# Design review: a nanobody against a universal stress protein

The target was a universal stress protein from a Chloroflexota bacterium.

Target sequence: MFKRILVCLDGSSLAEQILPYVTEQAKQFNSKVVLLQVITRSDAIIASMTATGDPLMMSSQVSFEKIESESEETKAYLSRIAKQMEDAGLDVEHVAIFDPLPGPAIVDHASENKVDLIAIATHGRSGLRRAISGSVADHVIRESHLPILLIRPRE

Starting nanobody, numbered sequentially along the chain: QVQLVETGGGLVQAGGSLRLSCAASGNISRLKLMGWFRQAPGKQRELVAAIHKRGFMVYADSVKGRFTISRDNTKGSVYLQMNSLKPEDTAVYYCAAAKEFLSPDEFDYWGRGTQVTVSS

This is the structural model for those sequences.
Amino acid sequence: MFKRILVCLDGSSLAEQILPYVTEQAKQFNSKVVLLQVITRSDAIIASMTATGDPLMMSSQVSFEKIESESEETKAYLSRIAKQMEDAGLDVEHVAIFDPLPGPAIVDHASENKVDLIAIATHGRSGLRRAISGSVADHVIRESHLPILLIRPRE
Amino acid sequence: QVQLVETGGGLVQAGGSLRLSCAASGNISRLKLMGWFRQAPGKQRELVAAIHKRGFMVYADSVKGRFTISRDNTKGSVYLQMNSLKPEDTAVYYCAAAKEFLSPDEFDYWGRGTQVTVSS
């Protein structure tokens, strides 16, 4: 039980508050930890979505090099967190993916990669701060059909 | 366990049009990203266009406004409509697919390629 834990991060210290809870769960169950960040608001993704002519989504040209740079930055972030958890004795991998819909992306990744627990730090109803949004967490809860470790981070 | 087959290449005059098709077979349900690369003689292979399963699209600057990528998720097919072709579009065009959109250069499956030649 709980052989693969999917941990949803967004680069914020608020989302990182889940990590002590994941560490304890993974130690108790000898779990593999998968750190996931979904890159949803990159200039590259926004530019590709504005092909419909929406003025708010009109952007300057975004090169494929910008997409690659964002991927490398996110991988470096996740790698740093993964190293900290590996130093604590955990088996950790990480992945950065581009998707404009983070809820479906998390659910798809979990089902396609034999994930059996999803860990999310999410804000409640007041959310203008960085962490997984309440609507994303609601989607994951309704659609994943998996156990969820959910925390509300402290300011 | 995914195979990609390109069709639709050929010789065309500058200003003309071609439509490339790529059919995926095998375990296609997990393909998040499909796209087209091209490689001209003596140049590195470059991404031309890609389309995500959820519909967002990315284009190289050199082809924006001239090329249109589309995808049929049910058939596992991707298409590239190429209009207003120029001699510099001459290349071998490769279909590619990825299980996740990790970066523009990280694709898991590749086709054999189809030649596109644009004459003046």

All structures and binding outcomes here are predictions, with no experimental measurements behind them.

## F56D

The first variant put aspartate in place of CDR2 residue F56, which rested on target P100. Predicted binding was far weaker than for the starting design, which remained the reference. No reliable pose emerged, but a carboxylate probably suited neither the nonpolar proline ring nor its acidic neighbor, target D99.

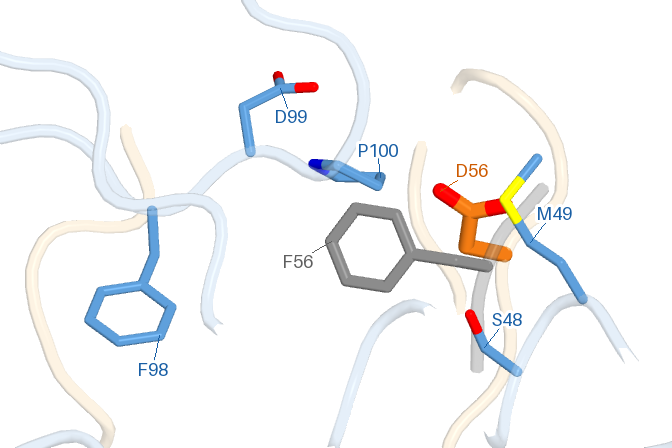
F56D is shown near target S48, M49, F98, D99 and P100, with the old side chain gray, the new one orange and target residues blue. Only one of the repeated predictions is pictured each time, with dashes for its possible hydrogen bonds; only those that persist from model to model count as bonds in the text.

## R30H + F101L

In CDR1, R30 lay against target E112 and hydrogen-bonded to its backbone. In CDR3, F101 contacted target I67 and F98, pairing backbones with the latter. Changing both was computed to be highly unfavorable. The complex could not be modelled with confidence, and the two effects could not be separated.

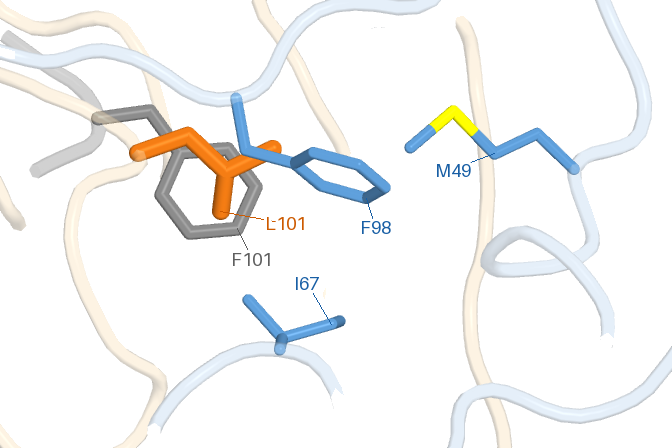
F101L is shown with target M49, I67 and F98.

## R54S + L102N

CDR2 residue R54 touched target D99 and L101 and formed salt bridges with D99 and D108, while the backbone of CDR3 residue L102 hydrogen-bonded to target S71. With both replaced, predicted binding was weaker. The pose shifted, and both new residues only grazed the target. Binder K32 traded its bridge to target E112 for the two aspartates, apparently without making up the loss.

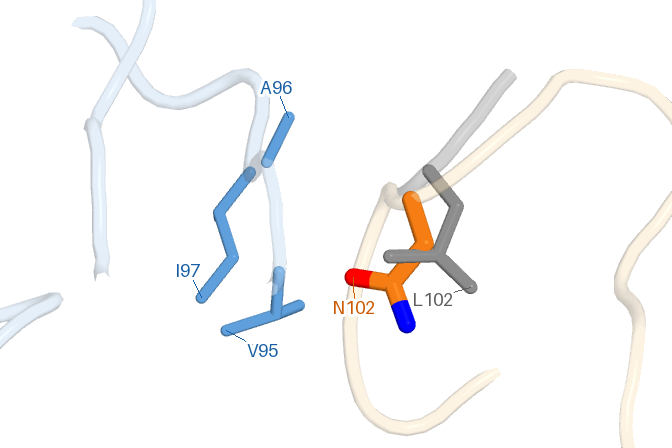
L102N appears beside target V95, A96 and I97.

## P104I

Binder P104, in CDR3, sat against F64, I67 and E68 on a target helix. Isoleucine here made predicted binding much stronger, and this variant became the reference. I104 touched the same residues, while binder R30 lost its hydrogen bond to target E112. A branched hydrocarbon may have fitted the helix better in this pose, though the contacts alone did not explain the gain.

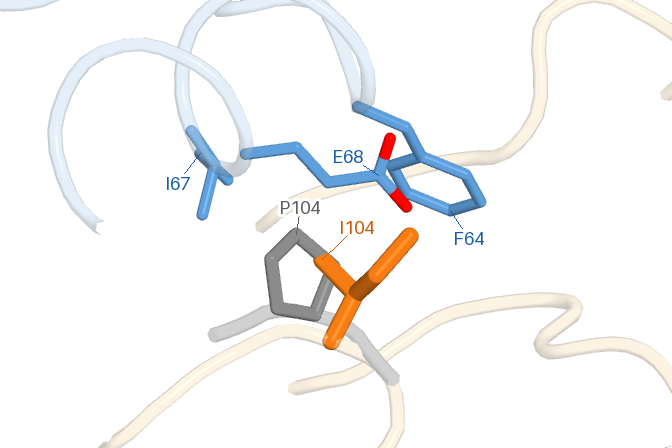
Binder P104I is drawn with target F64, I67 and E68.

## F101Q

Glutamine replaced binder F101, which still contacted target I67 and F98 and bonded to the F98 backbone. The change was computed to be strongly unfavorable. Q101 only brushed target A96 and F98, and the nanobody moved, pairing its Y59 backbone with target V62. The ring had probably helped hold the earlier pose.

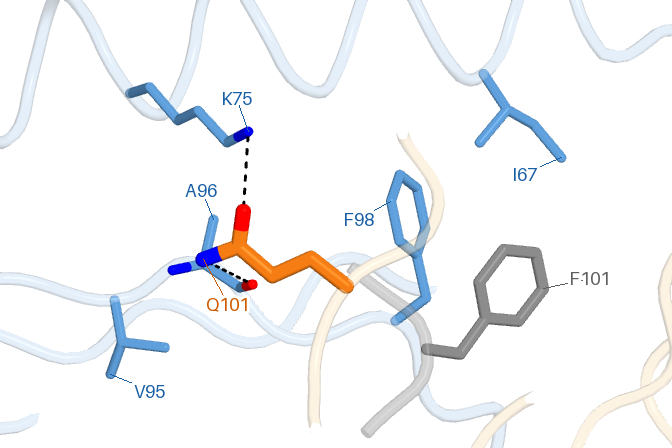
F101Q is shown among target I67, K75, V95, A96 and F98.

## R30Y + K32H

Both changes fell in CDR1, where R30 touched target E112, and K32 touched target D108 and formed a salt bridge with E112. Predicted binding was essentially unchanged, so the reference stayed. Y30 and H32 kept the same partners, with a hydrogen bond replacing the bridge. Binder H52 and E100 gained hydrogen bonds to target D99 and H109, respectively, which may have offset the lost charges.

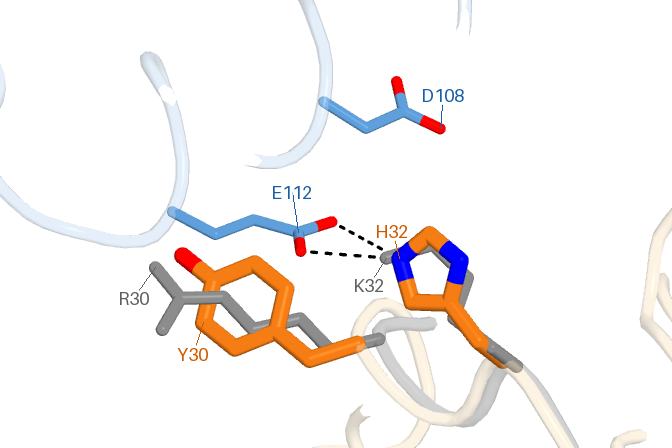
R30Y and K32H appear with target D108 and E112.

## R30M + R54K

This variant replaced binder R30, which leaned on target E112, and binder R54, which lay across target D99, P100 and L101 and bridged to D99 and D108. Much weaker binding was predicted. M30 found no lasting contact, and K54 kept the packing but bridged only to D99. Arginine's broad guanidinium may span the two aspartates better than lysine's amine, although R30M could share the blame.

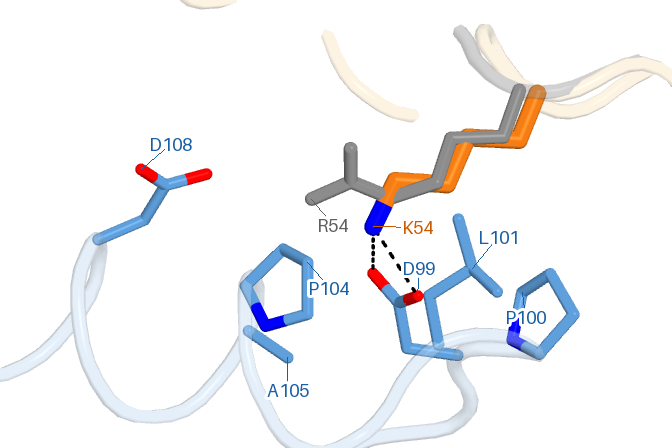
R54K is drawn with target D99, P100, L101 and D108.

## M57A

Alanine replaced CDR2 residue M57, whose backbone hydrogen-bonded to target S60 in the reference. The change was computed to be about neutral and was not kept. A57 made only glancing contact with target M58 and S60, suggesting that neither the long side chain nor those bonds contributed much.

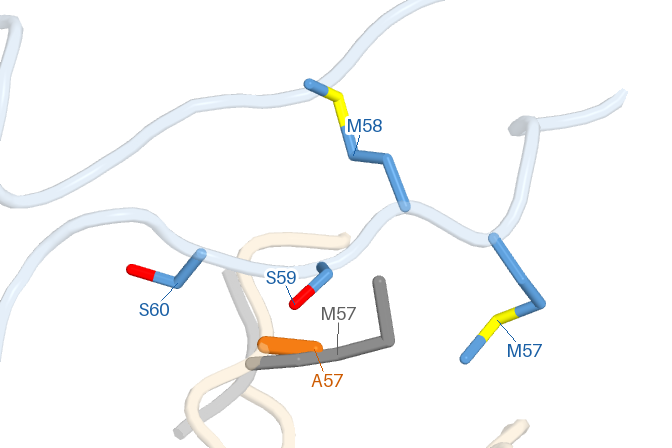
Binder M57A is shown beside target M58, S59 and S60.

## F56L + F101Y

In the reference, binder F56 rested on target I45 and S60, and binder F101 on target I67 and F98. Replacing both rings left predicted binding far weaker. L56 moved to target V62 and P100, while Y101 still touched F98 but lost I67 and the backbone bond. Binder I104 also lost I67, so a loosened hold on the helix was a plausible cause, attributable to neither change alone.

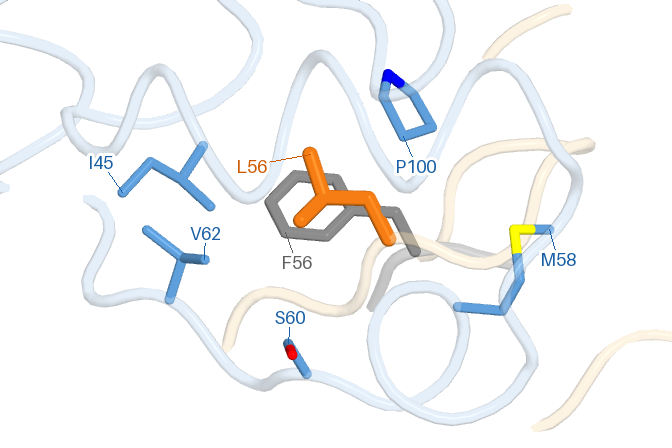
F56L appears with target I45, S60, V62 and P100.

## F56L + I104E

Leucine again replaced binder F56, next to target I45 and S60, while glutamate replaced binder I104, which covered target F64, I67 and E68. The pair was computed to be very unfavorable. L56 made only faint contacts, and E104 lost I67 and sat close to the like-charged E68. Repulsion and poorer nonpolar packing probably both contributed.

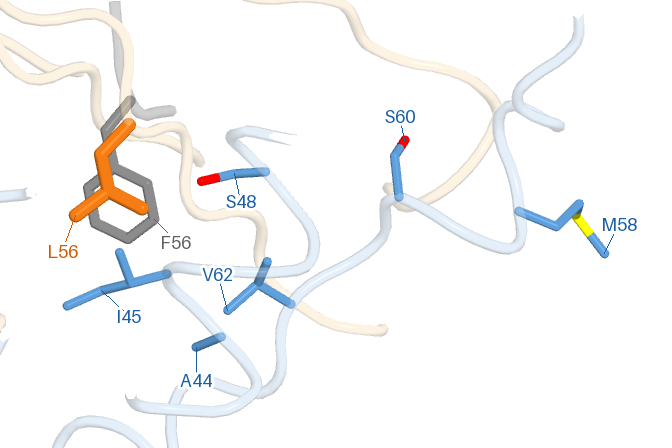
F56L is drawn near target I45, S48, S60 and V62.

## F101D

Binder F101, the partner of target I67 and F98, was changed to aspartate. Predicted binding weakened sharply, and no dependable pose was found. A short, charged side chain was probably costly to bury against those hydrophobic residues.

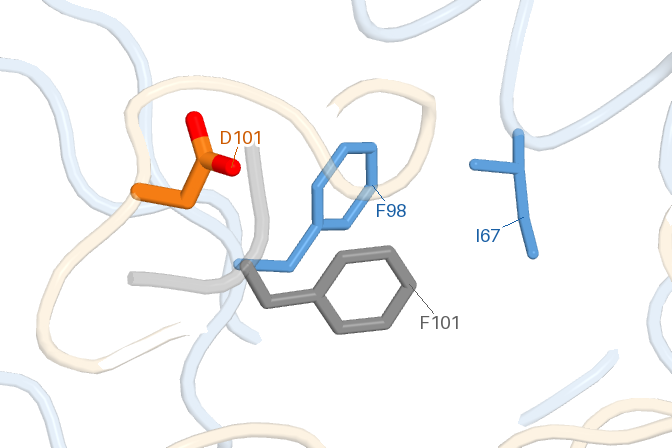
F101D is overlaid on the reference pose beside target I67 and F98.

## F56W

Tryptophan enlarged the ring of binder F56, which touched target I45 and S60. This was computed to be markedly unfavorable, by a large margin. In a shifted pose, W56 lay on target F98, D99 and P100, while binder R54 lost its packing on target D99, P100 and L101. The indole seemed to have crowded the arginine off that surface.

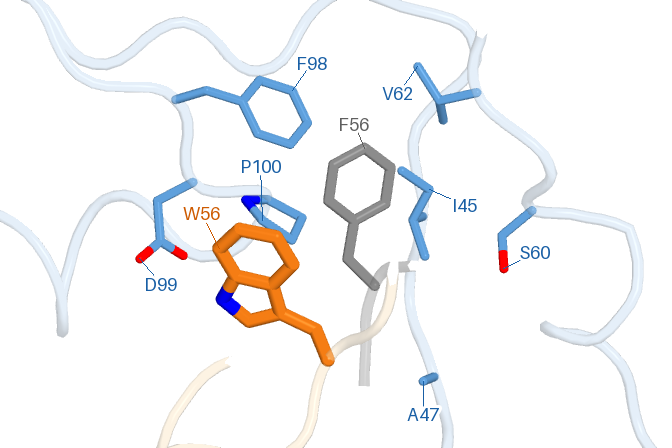
F56W is shown with target I45, S60, F98, D99 and P100.

## M57A + F101Q + S103T

Before these changes, binder M57 bonded through its backbone to target S60, binder F101 contacted target I67 and F98, and CDR3 residue S103 just reached target S71. Predicted binding was stronger, and the variant became the reference.

The nanobody settled differently. A57 skimmed target V62, Q101 lay on target V95 and A96 and hydrogen-bonded to the A96 backbone, and T103 hydrogen-bonded to target K75. Binder L33 and H52 now covered target F98. Alone, M57A had been neutral and F101Q strongly unfavorable, so glutamine's value apparently depended on its company. S103T may have supported the new pose, but it was never tried alone.

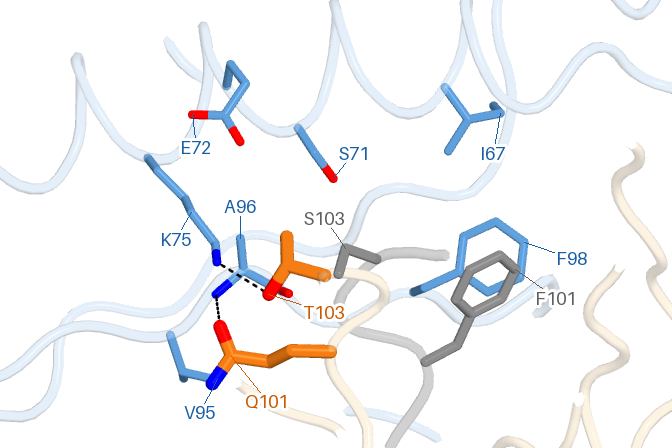
F101Q and S103T appear with target S71, K75, V95, A96 and F98.

## L33R + F56Y

CDR1 residue L33 now touched target F98, and binder F56 touched target V62, F98 and P100. Changing both was computed to be highly unfavorable, and no trustworthy pose resulted. Either the added charge or the added hydroxyl could have disturbed this nonpolar patch.

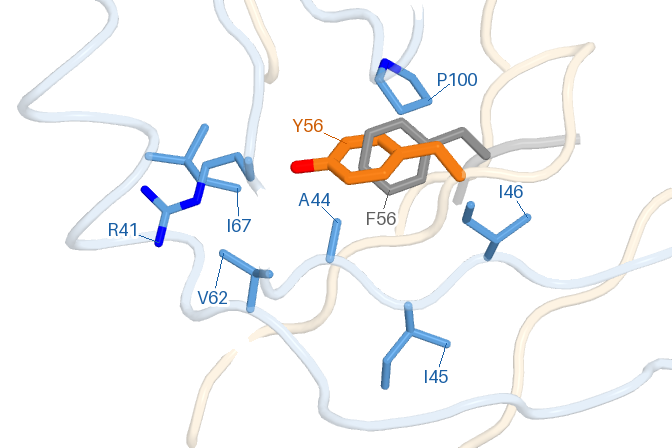
F56Y is drawn among target R41, I45, V62 and P100.

## R30G + Y59V

Binder R30 had regained its hydrogen bond to the target E112 backbone. CDR2 residue Y59 lay on target Q61 and paired backbones with target V62 and F64. The double change gave far weaker predicted binding, with no reliable pose to explain it. Glycine removed the side chain that reached E112, and valine may have unsettled the backbone pairing.

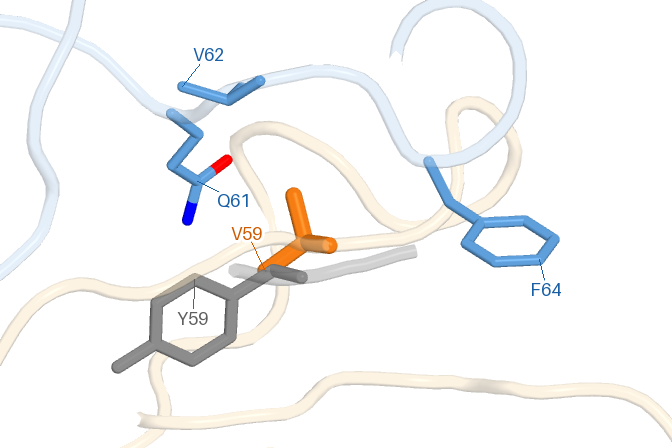
Y59V is shown with target Q61, V62 and F64.

## F56A + I104P

Alanine replaced binder F56, which contacted target V62, F98 and P100, and proline returned in place of binder I104, which no longer had a stable partner. The pair was computed to be favorable and was carried forward as the reference.

A56 nestled against target R41, F98 and P100, binder P104 reached target F64, and binder R54 recovered its packing on target D99, though binder Q101 lost its packing on target A96. The new pose probably suited a smaller residue at 56 and had removed isoleucine's advantage at 104, but neither change was isolated.

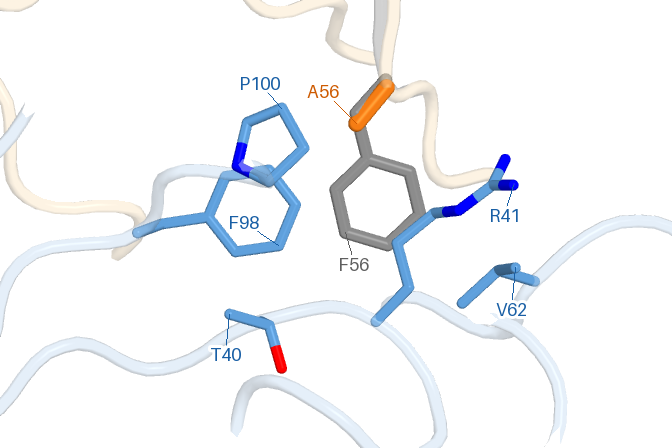
F56A appears with target R41, V62, F98 and P100.

## L33F + P104L

This variant enlarged binder L33, which sat on target F98, and binder P104, which sat on target F64. Predicted binding was much weaker. F33 kept its partner, but L104 made no steady contact. Binder H52 and L102 came off target F98, and binder E100 lost its backbone bond to it. Crowding by the new ring or a less constrained CDR3 could have been responsible.

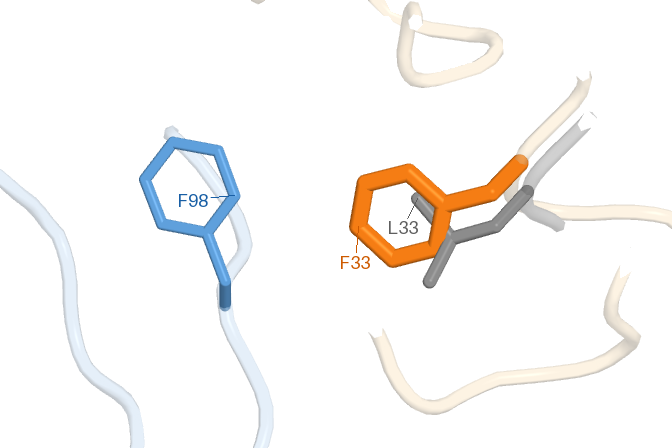
L33F is drawn beside target F98.

## The final design: F56A + M57A + F101Q + S103T

The best design was the reference produced by F56A + I104P, with position 104 back at its original proline. Its interface was modelled with confidence, and its predicted binding was far stronger than at the start.

Final sequence: QVQLVETGGGLVQAGGSLRLSCAASGNISRLKLMGWFRQAPGKQRELVAAIHKRGAAVYADSVKGRFTISRDNTKGSVYLQMNSLKPEDTAVYYCAAAKEQLTPDEFDYWGRGTQVTVSS

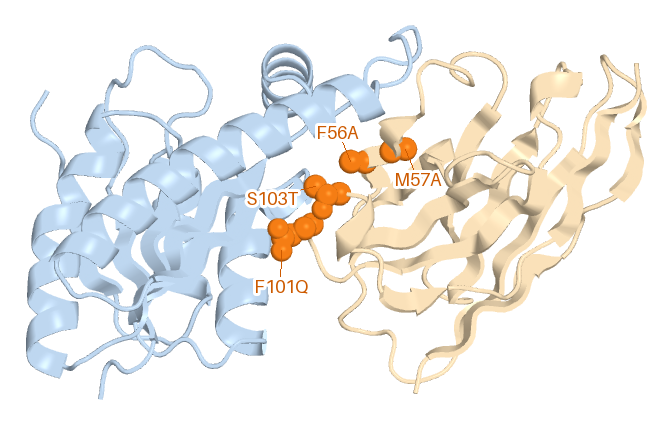
The whole final complex is shown with the target pale blue, the binder pale orange and side chains that differ from the start as orange spheres.

## What the predictions favor

The predictions favored closely fitted, largely nonpolar cover for target F98 and F64. Binder L33, H52, A56, V58 and L102 surrounded the first, and binder L47, V58, L102 and P104 met the second. Backbone pairing framed this core, joining binder Y59 to target V62 and F64, and binder E100 to target F98.

The target's acidic patch suited basic or hydrogen-bonding side chains. Arginine at binder 54 bridged target D99 and D108, and both variants that replaced it fared worse. Binder R30 and K32 engaged target E112, where a tyrosine and histidine pair served about equally well.

Other binder preferences depended on the pose. The earlier one favored F56, F101 and I104, whereas the later one favored A56 with P104, alongside polar Q101 and T103. These sets are best transferred whole. The predictions argued against acidic residues at 56 or 101, tryptophan at 56, and F101Q alone. Less firmly, because they came in pairs, they also argued against glutamate at 104, arginine or phenylalanine at 33, and valine at 59.